Nanobody variants against an archaeal 8-oxo-dGTP diphosphatase

Target, 8-oxo-dGTP diphosphatase from Archaea: MNFGSFIKSYPEKYLGKLFSKIFWPPPTVAVLAHGENDDVLALELDGSYRLPGGFMDEDEDLKEAARREVKEETGFEVEITQLLDVEQNGSGGPEIFFEAEVVRGDKDGSWEGKPEFIDKEEIKEKVWELKHSHIHEYLFPDD

Starting nanobody, numbered sequentially rather than by an antibody scheme: QVQLQESGGGLVQPGGSLRLSCAASGTIDSGDRMGWYRQAPGKERELVASIFDENRGGYAESVEGRFTISRDNVKNTLYLQMNSLKPEDTAMYYCRDWYSGSWGQGTQVTVSS

Modelled complex:
Amino acid sequence: MNFGSFIKSYPEKYLGKLFSKIFWPPPTVAVLAHGENDDVLALELDGSYRLPGGFMDEDEDLKEAARREVKEETGFEVEITQLLDVEQNGSGGPEIFFEAEVVRGDKDGSWEGKPEFIDKEEIKEKVWELKHSHIHEYLFPDD
Amino acid sequence: QVQLQESGGGLVQPGGSLRLSCAASGTIDSGDRMGWYRQAPGKERELVASIFDENRGGYAESVEGRFTISRDNVKNTLYLQMNSLKPEDTAMYYCRDWYSGSWGQGTQVTVSS
């Protein structure tokens, strides 16, 4: 029995409740948000690019988490257009990938990251998630 | 609710210029992404230019260097300055506000000798 299977099969009122507070990693979201000319909003970090995203809060749904994380990290507001994929994050929990469209630009200059728009032709090569996961198959199915 | 009304279209010779305007009314924000699409007969509507604020615009490759998008947040008006017009630019031009999802009814641009 692997650890994940153990958690899912155990009664909630005793072990599952304890493990979900200690060992069950919270979900994360990541957002592939399109801006002008179908480019992609990304965060520059030490010469690499990442999709905006992060952990879901207890009091929000997945789309609310996605919109919130994009706003906090980039200052942009987005409309979620579809679910792309669910994969495992670095903590072992689920990561939910959304596609979105930027709908409002930054007004206040109070964001946490270094946002940039990456050209459509370069997104597979520059954006970490598109180099290292299968979400690109949904975006470029003819490849 | 946002209402958008385009104007400034017309008939022009190749090499000429036009300036399109899009007047916005209702609950619009200066931070809204706004832009211009065009649709030629028998073709899909395509993005021409969009802007997030007064200083940041994006352009389709086919119009870059010839068209300039701008906005006046006091007048709530979006502009498209179109220079060096070509017959290929002939289309119905539509204004859009992304936040509200609103579209204008369009203004016709015809480039013909």

Every structure and binding outcome here is a computed prediction, not a measurement.

1. The first round changes binder Asp32 to Glu in CDR1, where the aspartate forms a salt bridge with target Arg104. Flagging this edit: probably looser than the starting design, which remains the current lead. The variant has no reliable pose. Glutamate keeps the charge but adds a methylene, so reach may matter here.

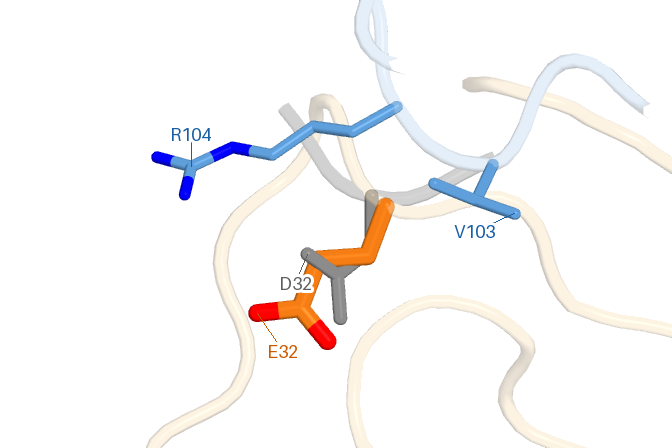
Asp32 to Glu, with the old side chain gray, the new one orange, and target Val103 and Arg104 blue. In every panel, a dashed line is a polar contact in that particular model; only those that persist from model to model count as bonds in the text.

2. This round changes binder Asp32 to Tyr, again replacing the partner of target Arg104. My guess is that the edit weakens binding, and the current lead stays. The tyrosine cannot be placed with confidence, but a neutral ring cannot form a salt bridge, which is the likely cost.

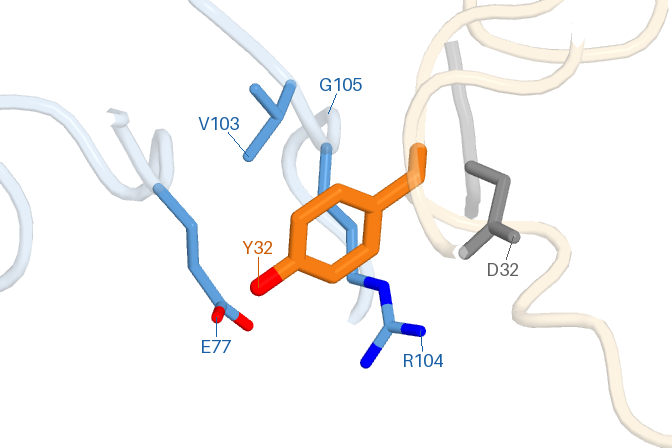
Asp32 to Tyr, laid onto the earlier pose near target Glu77, Val103 and Arg104.

3. Binder Phe52 goes to Thr in CDR2. The phenyl ring rests against target Gly35, Glu36, Phe76, Val102 and Phe117. Relative to the current lead, predicted binding deteriorates, so Phe52 is kept. The new contacts are uncertain; a small, polar threonine probably covers this partly hydrophobic patch poorly.

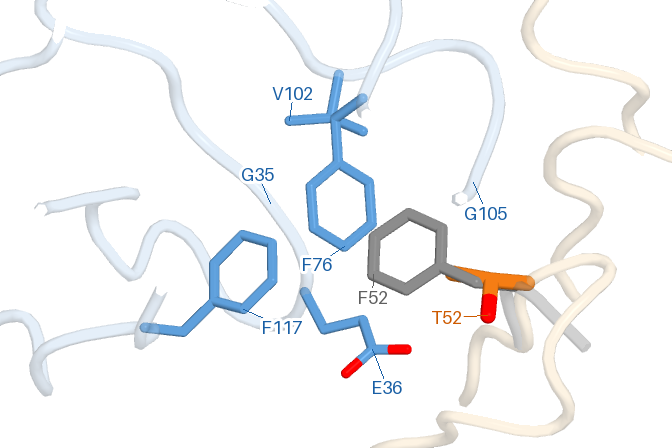
Phe52 to Thr, overlaid on the earlier pose with target Phe76, Val102 and Phe117.

4. The edit is binder Arg56 to Tyr, at a CDR2 position that only grazes target Glu36 and Phe117. Here's the takeaway: predicted binding improves, and this variant becomes the current lead. Tyr56 lies against both residues and hydrogen-bonds to target Asp39 and the Glu36 backbone. A ring with a hydroxyl seems to suit this mixed aromatic and acidic surface, enough to outweigh binder Arg33 losing its hydrogen bonds to the backbones of target Gly35 and Val102.

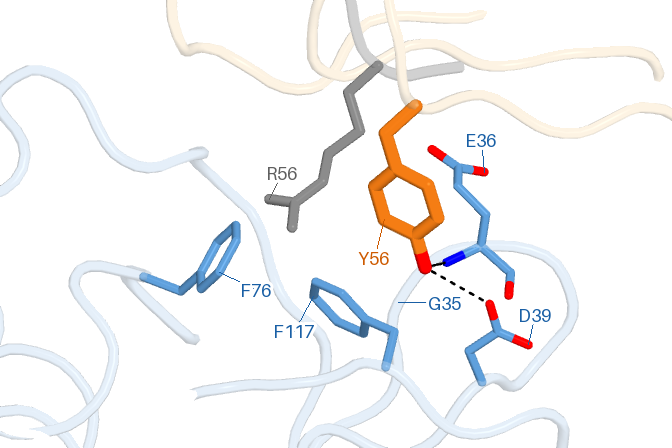
Arg56 to Tyr beside target Glu36, Asp39 and Phe117.

5. This round changes binder Ser50 to Val in CDR2, where the serine hydrogen-bonds to target Glu36. Flagging the edit: probably far looser than the current lead, so it is dropped. No dependable pose emerges. Valine has no hydroxyl to offer the glutamate, and its branching may also crowd the site.

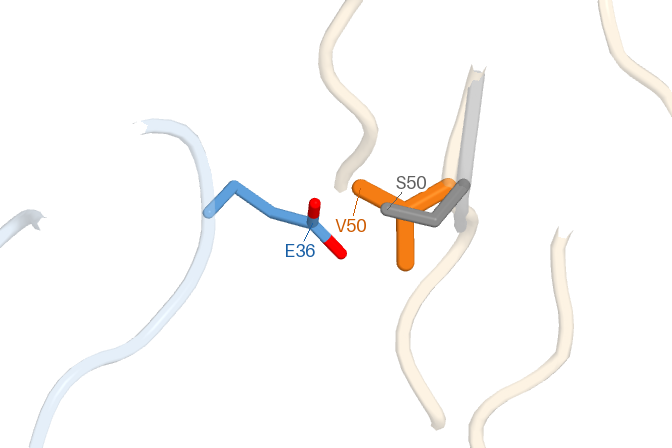
Ser50 to Val, laid onto the earlier pose next to target Glu36.

6. Binder Arg33 goes to Tyr in CDR1. In the current lead, the arginine forms a salt bridge with target Glu36 and meets target Val103 through both packing and a backbone-to-backbone hydrogen bond. My guess is that the edit greatly weakens binding, and Arg33 stays. The variant's placement is unresolved, but losing the positive charge beside Glu36 is a plausible cause.

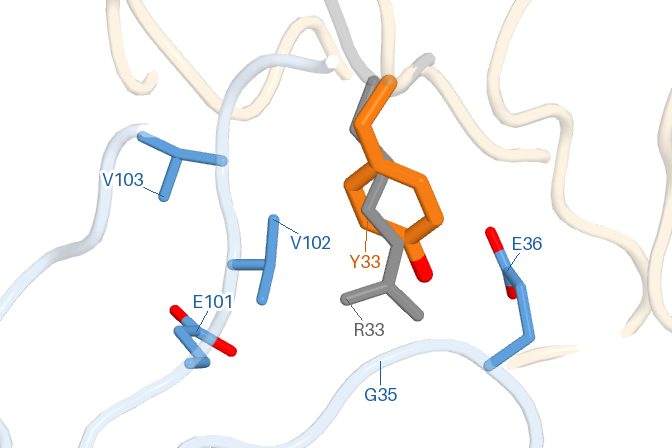
Arg33 to Tyr, overlaid on the earlier pose with target Gly35, Glu36 and Val103.

7. The edit is binder Trp98 to Arg in CDR3, where the indole leans on target Val103. Relative to the current lead, predicted binding deteriorates sharply, and the edit is set aside. There is no trustworthy pose to inspect. A flexible, charged chain is probably a poor substitute for a flat ring against valine.

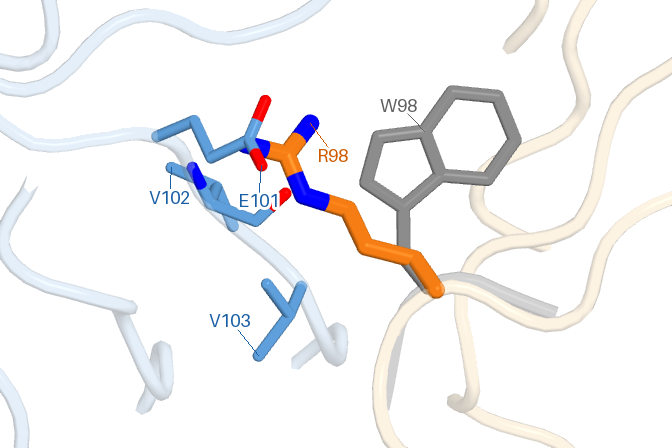
Trp98 to Arg, laid onto the earlier pose by target Glu101, Val102 and Val103.

8. This round pairs binder Gly58 to Arg with Trp98 to Phe. Gly58, in CDR2, brushes target Glu36 and Asn37, while Trp98 sits against target Val103. The takeaway: modelled binding deteriorates, and neither edit is carried forward. Neither new side chain is reliably placed. Arginine may crowd the space beside glycine, or phenylalanine may cover less surface, but the pair does not separate these effects.

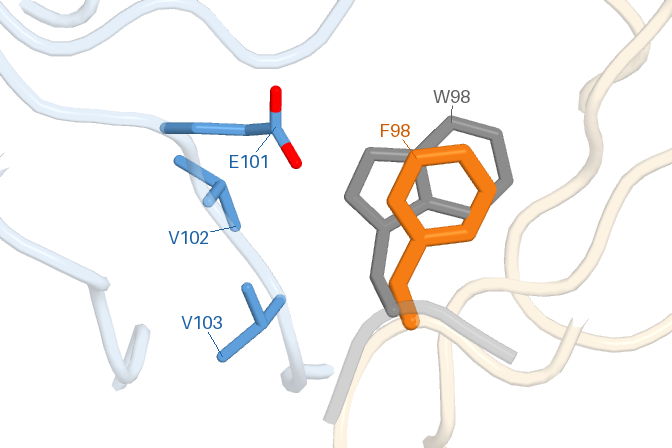
Trp98 to Phe near target Glu101, Val102 and Val103.

9. The binder edits are Asp32 to Gln and Tyr56 to Phe. Asp32 pairs with target Arg104; Tyr56 rests on target Glu36 and Phe117 and hydrogen-bonds to Asp39 and the Glu36 backbone. Flagging the pair: probably much looser than the current lead, which stands. The new contacts are unknown. One edit removes a charge and the other a hydroxyl, and either could be costly.

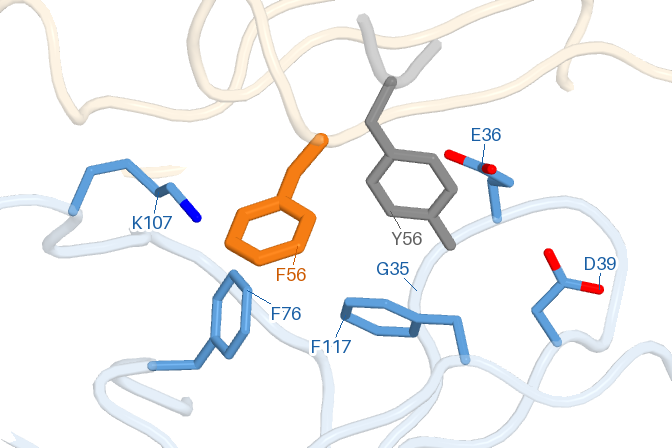
Tyr56 to Phe with target Glu36, Asp39 and Phe117.

10. This round makes binder Asp32 to Gln alone, replacing the acid that bridges to target Arg104 with a neutral amide. My guess is that it weakens binding severely, so Asp32 remains. The pose is again uncertain, with the lost charge pairing a likely cause. This edit suffices for a large predicted loss, leaving the effect of Tyr56 to Phe unsettled.

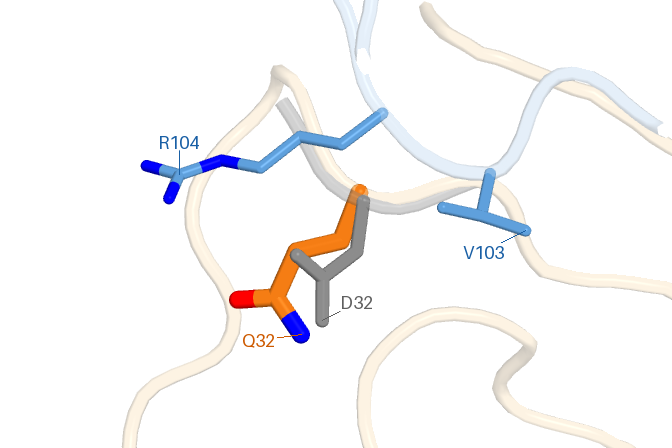
Asp32 to Gln beside target Val103 and Arg104.

11. Binder Asp29 to Gln comes with Ser50 to Tyr. Asp29, in CDR1, lies against target Arg104, and Ser50 hydrogen-bonds to target Glu36. Relative to the current lead, binding is expected to deteriorate greatly, and both edits are dropped. No convincing pose results. Tyrosine may be too bulky for the serine's place, though the share due to Gln29 is unknown.

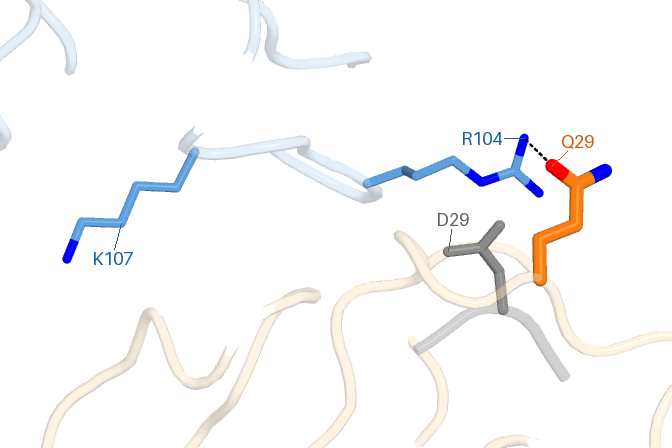
Asp29 to Gln near target Arg104 and Lys107.

12. The edit is binder Phe52 to Ile. In the current lead, the ring contacts target Glu36 and Val102. Here's the takeaway: predicted binding improves, and the variant becomes the current lead. Ile52 keeps both contacts and adds target Phe76. Binder Arg33 regains its hydrogen bond to the target Val102 backbone, and the backbone of binder Tyr59 bonds to target Asn37. Since the similarly branched threonine fares worse in round 3, albeit before Tyr56 is present, the site seems to favor nonpolar bulk without needing a ring.

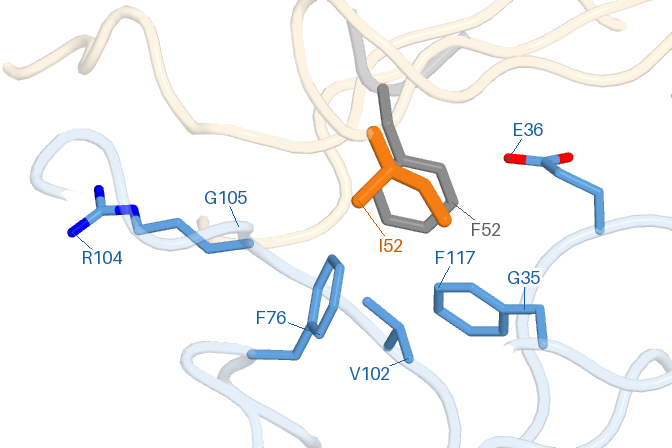
Phe52 to Ile among target Glu36, Phe76 and Val102.

13. This round combines binder Asp32 to Arg with Ser50 to Glu, replacing the salt-bridge partner of target Arg104 and a hydrogen-bond partner of target Glu36. Flagging these edits: probably far looser than the current lead, so neither is kept. Their contacts cannot be read with confidence. Each would put like charges together, so repulsion at either site is plausible.

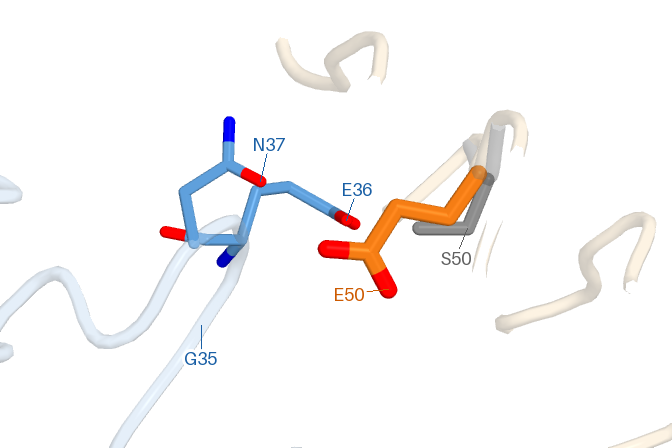
Ser50 to Glu, overlaid on the earlier pose with target Gly35, Glu36 and Asn37.

14. The binder edits are Gly57 to Lys and Trp98 to Tyr. Gly57, in CDR2, makes only slight contact with target Glu36, and Trp98 now lies against target Glu101 and Val103. My guess is that the pair strengthens binding, and both edits enter the current lead. Tyr98 keeps the same partners, while Lys57 only skims target Glu36 and Asn37. Binder Ile52 gains packing with target Gly35 and a backbone hydrogen bond to Glu36, and binder Tyr56 settles against target Asp39. A closer CDR2 fit or a positive charge near these acids may help, but neither edit can be credited alone.

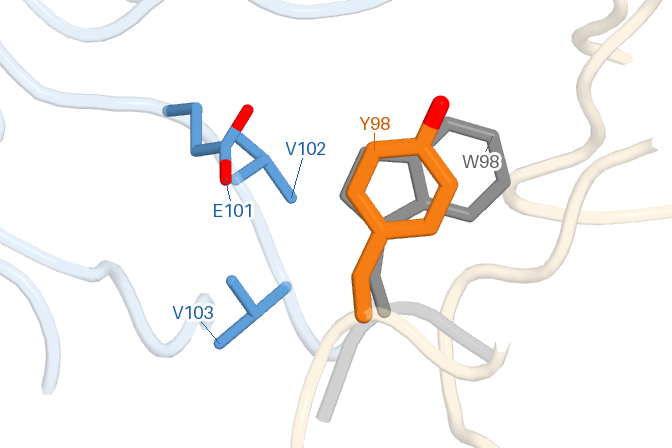
Trp98 to Tyr beside target Glu101, Val102 and Val103.

15. Binder Asp32 goes to Ala, removing the carboxylate that pairs with target Arg104. Relative to the current lead, predicted binding deteriorates steeply, and the edit is dropped. Ala32 scarcely reaches target Val103 and Arg104. Binder Asp29 picks up a salt bridge to Arg104 and binder Ile52 trades target Gly35 for Phe76, while binder Ile51 and Ile52 lose their backbone hydrogen bonds to target Glu36. The substitute bridge apparently cannot make up for the losses.

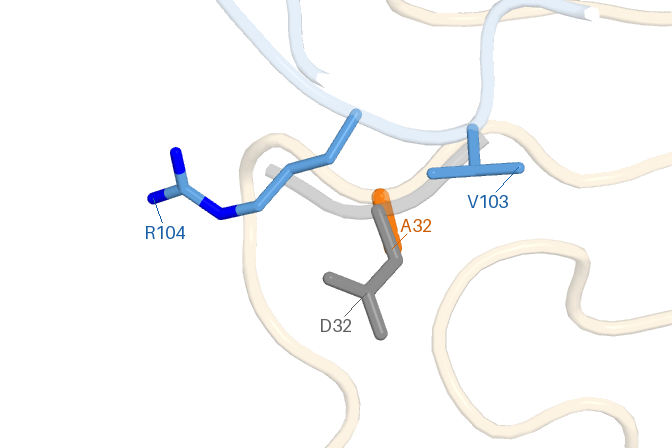
Asp32 to Ala with target Val103 and Arg104.

The best design comes from round 14 and carries Phe52 to Ile, Arg56 to Tyr, Gly57 to Lys and Trp98 to Tyr. It is predicted to bind far better than the start, with a confidently modelled interface.

Its sequence: QVQLQESGGGLVQPGGSLRLSCAASGTIDSGDRMGWYRQAPGKERELVASIIDENYKGYAESVEGRFTISRDNVKNTLYLQMNSLKPEDTAMYYCRDYYSGSWGQGTQVTVSS

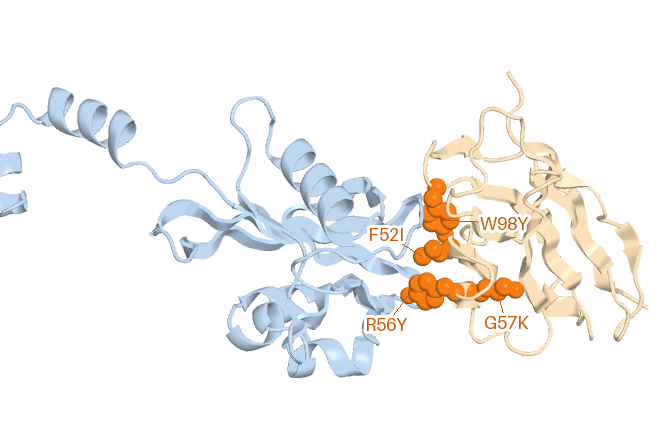
The whole final complex, with the target pale blue, the binder pale orange and side chains that differ from the start as orange spheres.

The predictions favor a binder that engages two largely strand-forming stretches of the target, Gly35 to Asp39 and Glu101 to Gly105. Complementary charges carry much of the interface: binder Asp32 meets target Arg104, binder Arg33 meets target Glu36, and binder Arg96, never varied here, meets target Glu101. Backbone hydrogen bonds also tie binder Gly31 and Arg33 to target Gly105 and Val103, respectively.

Around these, the predictions favor a small hydroxyl at binder position 50 for target Glu36, a sizeable aliphatic side chain at 52 against target Val102, and tyrosine at 56 for target Asp39 and Phe117. An aromatic ring at 98 appears to suit target Val103, although Tyr98 is supported only together with Lys57. They disfavor every tested replacement of binder Asp32, even glutamate, along with tyrosine at 33, valine at 50, threonine at 52 and arginine at 98.